Scientist: Which surface of the target does the binder cover?

Colleague: The target is a response regulator transcription factor from Streptomyces. The binder, a nanobody, covers a largely helical patch and the loop near the target's N-terminus. Every structure here comes from a model, and the effects on binding are predicted from those modelled interfaces rather than measured.

Scientist: The target sequence is: MTAPARPGGQLSDLETQVLRLSATGMTIAAIARALGSTPTAVQDARHRLMAKLGALNMTHAVHIGHGVGLLWRDCQGDRASYLRHLHRGEPTHVACRAANARHTAEQRAGLLA

The starting nanobody, numbered sequentially along its chain, is: QVQLQESGGGLVQAGGSLRLSCAASGSTFGIASDGWYRQAPGKLRELVAAISKGDERHYADSVKGRFTISRDNAKNTVYLQMNSLKAEDTAVYYCNALSVIRGGLFHYWGQGTQVTVSS

The two are predicted to dock like this:
Amino acid sequence: MTAPARPGGQLSDLETQVLRLSATGMTIAAIARALGSTPTAVQDARHRLMAKLGALNMTHAVHIGHGVGLLWRDCQGDRASYLRHLHRGEPTHVACRAANARHTAEQRAGLLA
Amino acid sequence: QVQLQESGGGLVQAGGSLRLSCAASGSTFGIASDGWYRQAPGKLRELVAAISKGDERHYADSVKGRFTISRDNAKNTVYLQMNSLKAEDTAVYYCNALSVIRGGLFHYWGQGTQVTVSS
Repeated sequence: MTAPARPGGQLSDLETQVLRLSATGMTIAAIARALGSTPTAVQDARHRLMAKLGALNMTHAVHIGHGVGLLWRDCQGDRASYLRHLHRGEPTHVACRAANARHTAEQRAGLLA
Repeated sequence: QVQLQESGGGLVQAGGSLRLSCAASGSTFGIASDGWYRQAPGKLRELVAAISKGDERHYADSVKGRFTISRDNAKNTVYLQMNSLKAEDTAVYYCNALSVIRGGLFHYWGQGTQVTVSS
């Protein structure tokens, strides 16, 4: 009899930022500078996120992240992008959230058919 | 809710081969990665091979060229072919599935199967 799955965890905010920046090809030093952190903290976050994702290296971790929506996808900053993010269960962004809010406001004001 | 069942472990002489199987039952929605971990006595559990949803395969340096992970989607089964076995491969081998739902990370584990490599 297999043990039941443990309750879900999540990547921390730092781990998520490190994963996303690594996906763009940045070095540990460049990521540390971009985040106002240290290379040691970035490397520790890399080790933790790889353990959480079951990844053997950062290339593997990035691949997992793309496959399950932990990384951003191309976003046009429009309502369609916002709805796609929701449909895929991935984060929304400032521009696409704003586009959805404008649509909602226009709908309430009777400006849309 | 995925349940995993390993099979294929046993005693084998150094230089020999074994094939481990991990049969999955239940819902496989959201499975991002399947993998094999091992844990030797007194050591931490370590990931040795993984196969992604898109069939990209990854191996620990210690097993590259000797182990091959594969998947049969029709049978919901993941395999680990272990060739040229060494004494240091002796461990309990666990299969694992990672599901990612709304950013939540869920690992499902099999019960483990013992692999013992005699010299």

How do they meet?

Colleague: The binder's CDR3 runs along the target's Ala5 to Leu11 loop and reaches Lys52, Leu53, Val68 and Leu70. CDR2 faces the target's His60 and His63, CDR1 touches Ile64, and the framework meets the stretch from Gly54 to Leu56.

Scientist: Imagine that the first step changes this binder only by p.His58Ile. How does its affinity compare?

Colleague: It is predicted to be lower. His58, in CDR2, rests against the target's His60, and with isoleucine the model finds no reliable docking. A branched hydrocarbon may be a poor substitute for a flat, polar ring there. The starting design remains the running best.

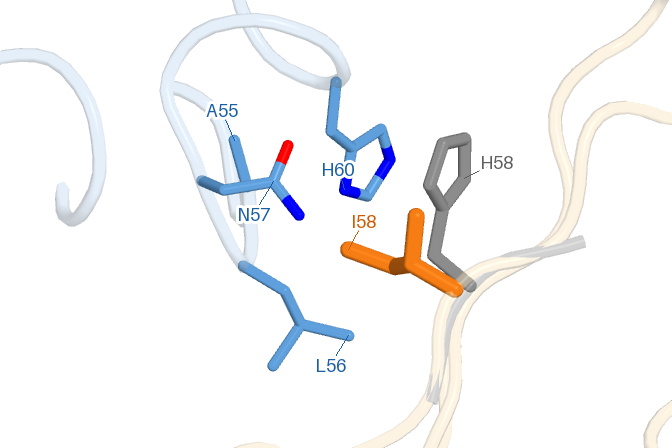
The p.His58Ile variant is laid onto the earlier pose near target Leu56, Asn57 and His60, with the old side chain gray, the new one orange and target residues blue. Each close-up shows one of several predicted models, with close polar atoms joined by dashes; the text goes by what most predictions agree on, which may be fewer bonds.

Scientist: After p.Ser52Lys, does it bind more or less avidly?

Colleague: Far less avidly, the model suggests. The binder's Ser52, also in CDR2, hydrogen-bonds to the target's His63, whereas the lysine variant has no dependable pose. A long, charged chain probably cannot fit where that small hydroxyl sits.

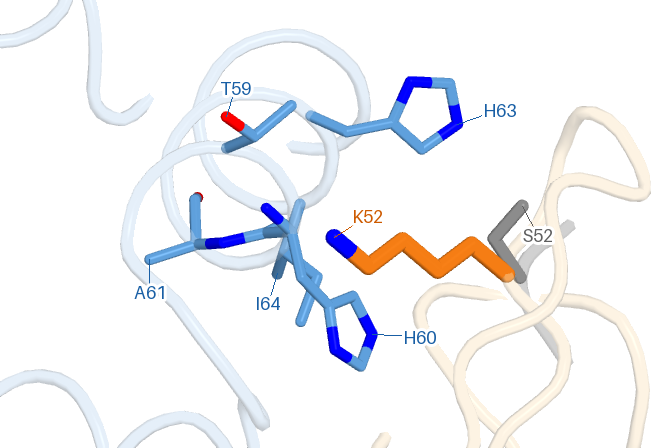
The p.Ser52Lys variant is laid onto the earlier pose near target His60, His63 and Ile64.

Scientist: Up, down or flat after p.Gly104Gln?

Colleague: Up, by prediction. Gly104 in CDR3 only grazes the target's Gly9 and Gln10. Glutamine supplies an amide side chain that lies against Gln10 and hydrogen-bonds to it, which plausibly explains the gain. Elsewhere, the binder's Ser52 now nestles against His63 and its His58 against Thr59, while its Leu47 leaves Gly54 and Ala55. This becomes the running best.

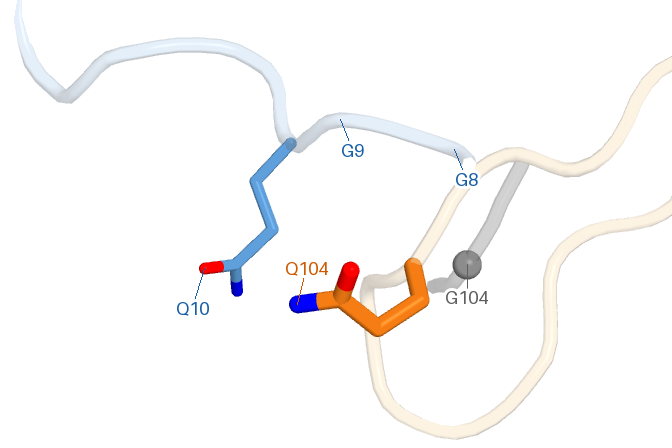
The p.Gly104Gln substitution is shown with target Gly8, Gly9 and Gln10.

Scientist: Is p.Glu56Gly something I'd regret ordering?

Colleague: Probably, as predicted binding gets worse. Glu56 in CDR2 leans on the target's His63, and glycine has no side chain to do so. The binder's Ser52, Lys53 and His58 also lose contact with His63, Gly67 and Thr59 respectively, although Leu47 regains its earlier partners. Glycine may loosen the whole loop.

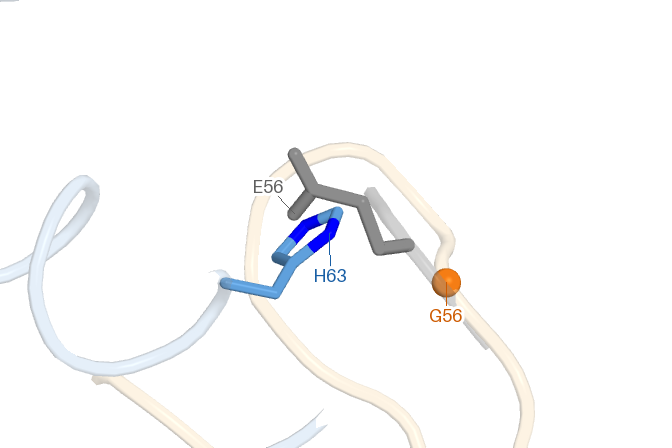
The p.Glu56Gly substitution is shown with target His63.

Scientist: What is the expected outcome of p.Phe106Tyr?

Colleague: Probably unchanged binding. Phe106 in CDR3 just brushes the target's Arg6 and Gly8, and tyrosine settles against Pro7. Aromatic rings often pair well with proline, but this brings no evident gain, so the running best keeps phenylalanine.

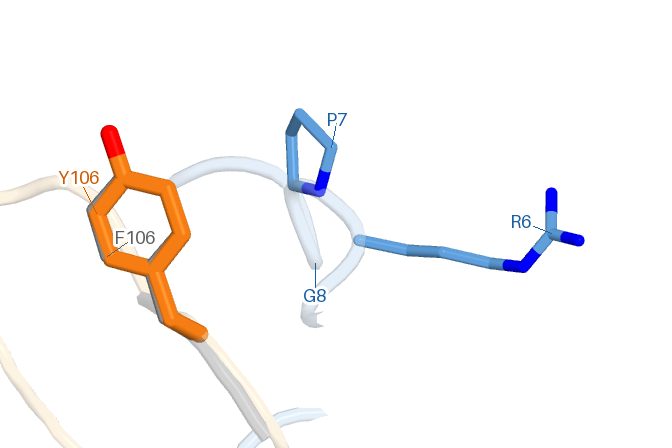
The p.Phe106Tyr substitution is shown with target Arg6, Pro7 and Gly8.

Scientist: Summarise the consequence of p.Glu56Val + p.His58Tyr + p.Phe106Val + p.His107Asn.

Colleague: Reduced binding is predicted, and the binder shifts on the target. In CDR2, Val56 still touches His63, but Tyr58 keeps only His60, giving up histidine's contact with Thr59 and its hydrogen bond to His63. In CDR3, Val106 makes no lasting contact, and Asn107 sits against Pro7 without His107's hydrogen bonds to the backbone of Arg6 and Lys52. The binder's Ser52 regains a hydrogen bond to His63, yet the bonds lost may matter more. No single substitution can be blamed, and none is kept.

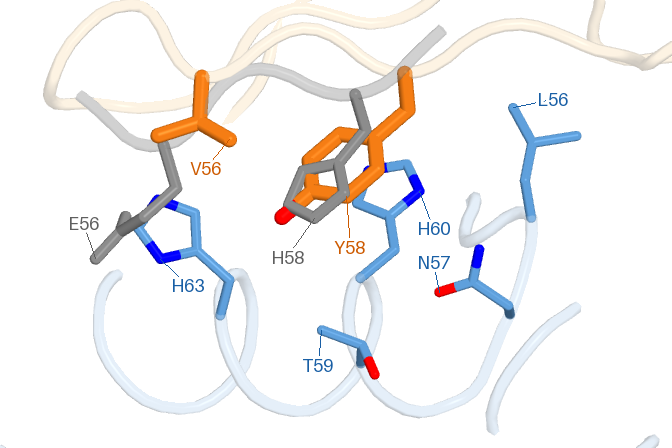
The p.Glu56Val and p.His58Tyr substitutions are shown near target Thr59, His60 and His63.

Scientist: Suppose a version differs from the running best only by p.Tyr108Pro. How does its affinity compare?

Colleague: The predicted affinity is much lower. Tyr108, at the end of CDR3, covers the target's Ala5, and with proline no convincing complex forms in the model. Proline removes the aromatic ring and constrains the backbone, so it may also distort the loop.

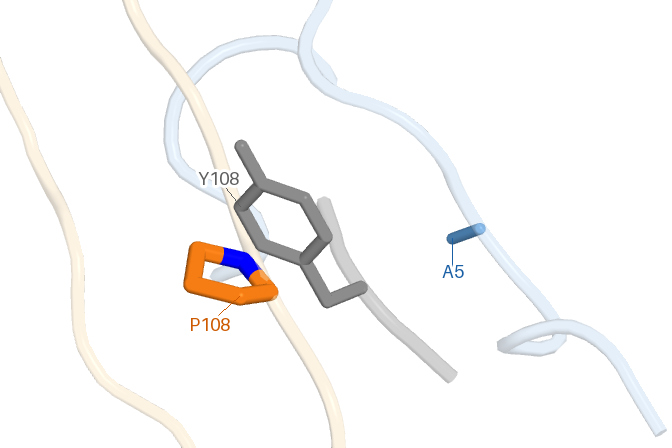
The p.Tyr108Pro substitution is shown with target Ala5.

Scientist: Does p.Ser33Gly make it bind more or less avidly?

Colleague: Less avidly, according to the prediction. Ser33 in CDR1 touches the target's Ile64, while glycine holds no steady contact. The bond from the binder's Gln104 to Gln10 goes too. Even a small side chain here seems to help seat the binder.

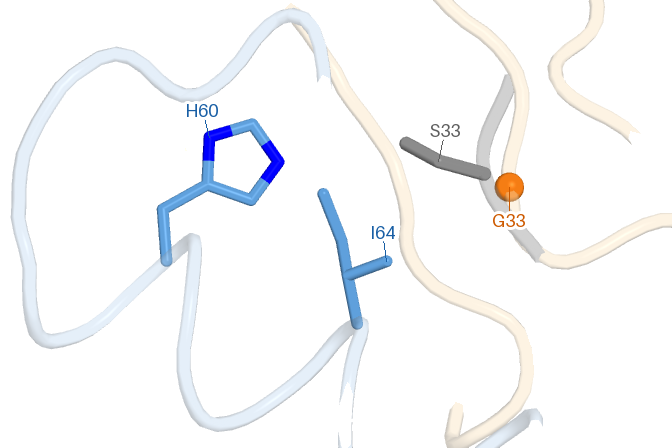
The p.Ser33Gly substitution is shown with target His60 and Ile64.

Scientist: And p.Leu98Thr: up, down or flat?

Colleague: Sharply down in the model. Leu98 in CDR3 makes a hydrophobic contact with the target's Leu53, and the threonine variant cannot be placed with confidence. Threonine is shorter, more polar and branched next to the backbone, any of which could spoil that fit.

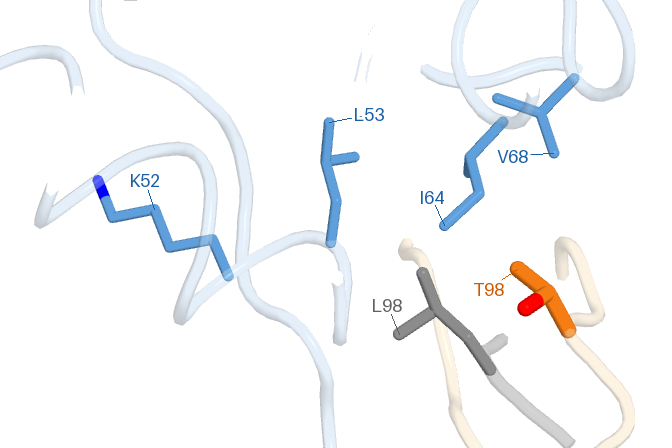
The p.Leu98Thr substitution is shown near target Leu53, Ile64 and Val68.

Scientist: Would I regret ordering p.Phe106Gln?

Colleague: Probably, since binding is expected to weaken. Glutamine loses even phenylalanine's light touch on the target's Arg6 and Gly8, and the binder's Ser52 and His58 slip from His63 and Thr59. Since tyrosine is tolerated, an aromatic ring may help shape CDR3 despite touching the target so little.

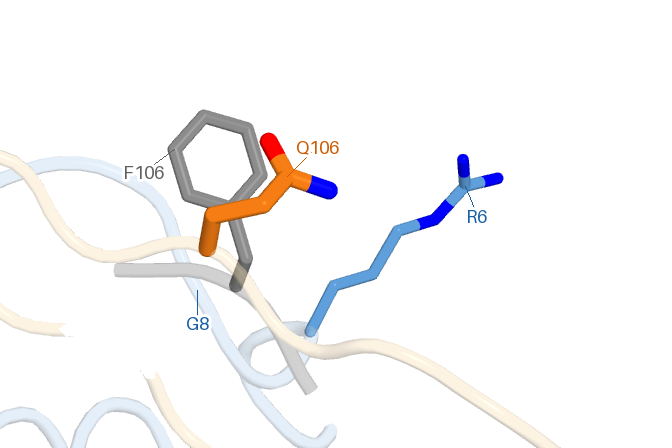
The p.Phe106Gln substitution is shown with target Arg6 and Gly8.

Scientist: What should I expect from p.Leu98Phe?

Colleague: Greatly diminished binding is the prediction. Leucine's contact with the target's Leu53 gives way to an uncertain pose. Phenylalanine is hydrophobic too, so that property alone appears insufficient, and the ring may be too bulky.

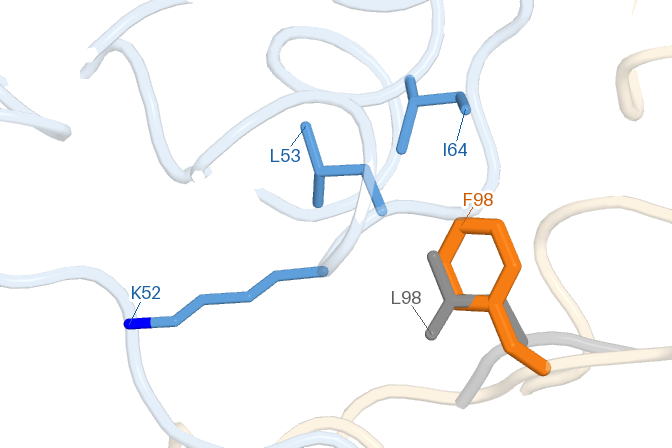
The p.Leu98Phe substitution is shown with target Lys52, Leu53 and Ile64.

Scientist: Sum up the effect of p.Leu105Arg.

Colleague: Predicted binding is severely reduced. Leu105 in CDR3 forms backbone hydrogen bonds with the target's Gly8 and Gly9 and tucks against Gly9, Lys52 and Leu53. With arginine, the model cannot settle on an arrangement. A positive charge is probably unwelcome in this largely hydrophobic spot beside a lysine.

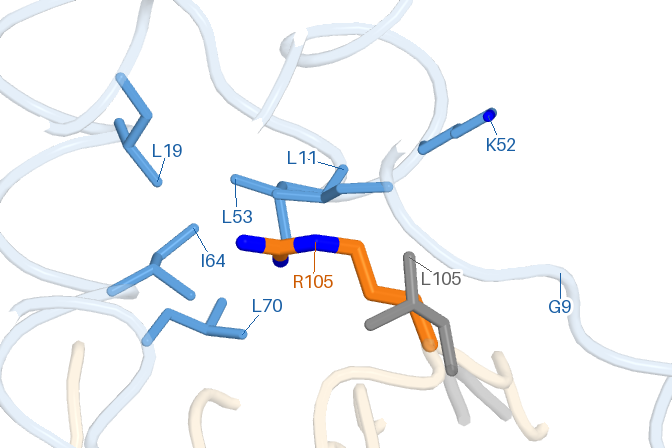
The p.Leu105Arg variant is laid onto the earlier pose near target Gly9, Leu11, Lys52, Leu53 and Leu70.

Scientist: Picture the running best with only p.Phe29Ser added. How does affinity compare?

Colleague: It is computed to be far lower, with no trustworthy pose. Phe29 in CDR1 has no persistent contact with the target, so contacts don't explain this. Its ring may support the nanobody's own loop structure.

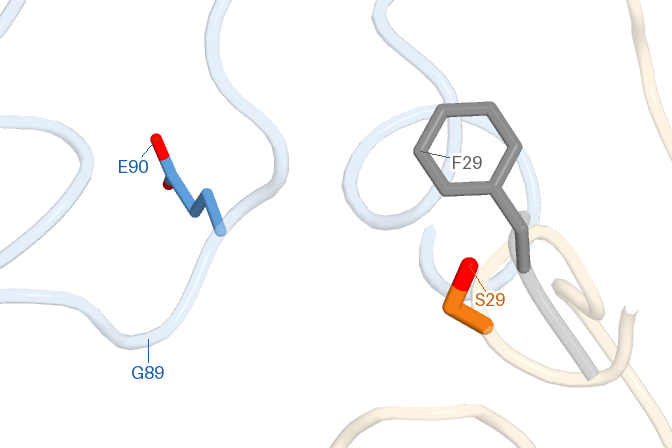
The p.Phe29Ser substitution is shown with target Gly89 and Glu90.

Scientist: More or less avid after p.Ser33Asp?

Colleague: More avid, the model indicates. Aspartate keeps serine's contact with the target's Ile64 and also reaches His60, making a hydrogen bond. A carboxylate is a good partner for a histidine ring, which may account for the gain. The binder's Phe106 also closes onto Arg6. Asp33 joins Gln104 in the running best.

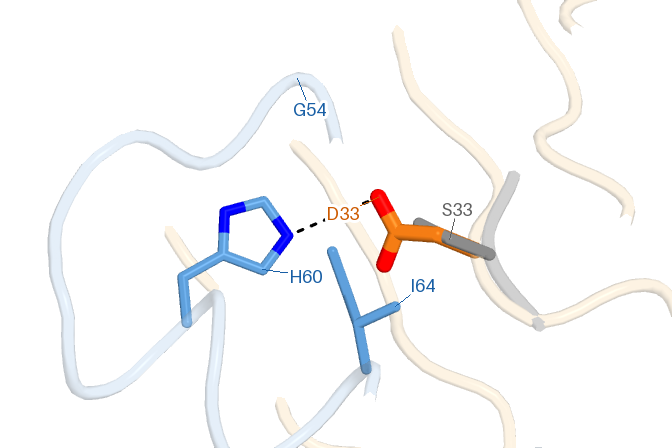
The p.Ser33Asp substitution is shown near target His60 and Ile64.

Scientist: Is binding up, down or flat with p.Leu98Ile?

Colleague: Predicted to be far down. Leu98 now touches both Leu53 and Ile64 of the target, and isoleucine yields no reliable complex. The two side chains have the same size but branch differently. Taken with threonine and phenylalanine, this suggests that leucine's particular shape matters.

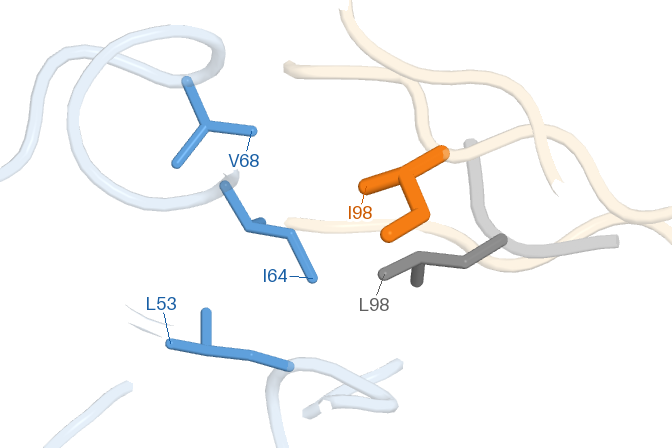
The p.Leu98Ile substitution is shown with target Leu53, Ile64 and Val68.

Scientist: Would I regret p.Ser52Thr + p.Ser99Arg + p.Val100Tyr + p.Leu105Phe?

Colleague: No, predicted binding improves, and all are carried forward. The binder's Thr52 keeps the contact with His63, Tyr100 keeps the one with Val68, and Arg99, like the serine before it, has no steady partner. Phe105 retains the backbone bond to Gly9 and the contact with Leu53, while trading Gln10 and Lys52 for Leu11, Val68 and Leu70. Fuller hydrophobic packing is a plausible cause, but no variant isolates it. The gain comes even though the binder's Gln104 loses its bond to Gln10, and its Ala32 and Phe106 leave Val68 and Arg6.

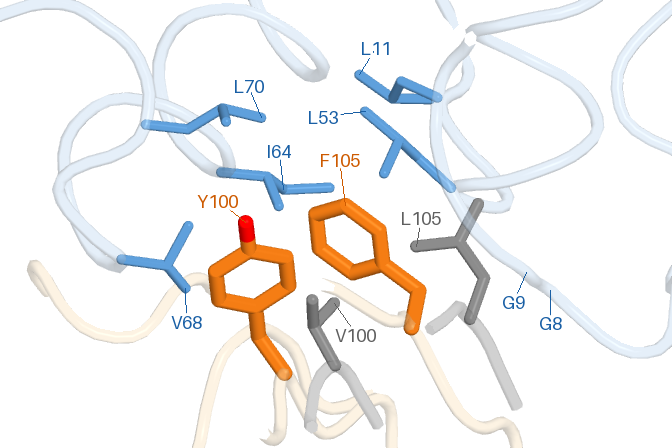
The p.Val100Tyr and p.Leu105Phe substitutions are shown near target Gly9, Leu11, Leu53, Val68 and Leu70.

Scientist: Which design is best overall?

Colleague: That one, carrying p.Ser33Asp + p.Ser52Thr + p.Ser99Arg + p.Val100Tyr + p.Gly104Gln + p.Leu105Phe. It is predicted to bind far better than the start, with a confidently modelled interface.

Its sequence is: QVQLQESGGGLVQAGGSLRLSCAASGSTFGIADDGWYRQAPGKLRELVAAITKGDERHYADSVKGRFTISRDNAKNTVYLQMNSLKAEDTAVYYCNALRYIRGQFFHYWGQGTQVTVSS

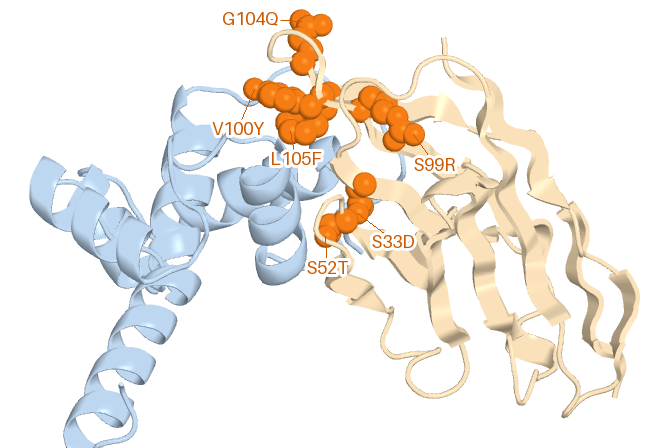
The final complex is shown with the target pale blue, the binder pale orange and side chains that differ from the start as orange spheres.

Scientist: So what does this target want from a binder?

Colleague: The predictions favor hydrophobic CDR3 side chains over the target's Leu11, Leu53, Ile64, Val68 and Leu70. That means leucine specifically at binder position 98, and a large nonpolar residue at 105, phenylalanine in the best design, with its backbone bonded to Gly9. His107 adds a hydrogen bond to the backbone of the target's Lys52. Glutamine is favored over glycine at 104, though its hydrogen bond does not persist.

Around the target's His60 and His63, the predictions favor polar partners: Asp33, His58, Glu56 and a small serine or threonine at 52. They also favor keeping aromatic rings at binder positions 29, 106 and 108. They argue against long, positively charged side chains at 52 or 105, glycine at 33 or 56, proline at 108, and assuming that a residue with little target contact is free to change.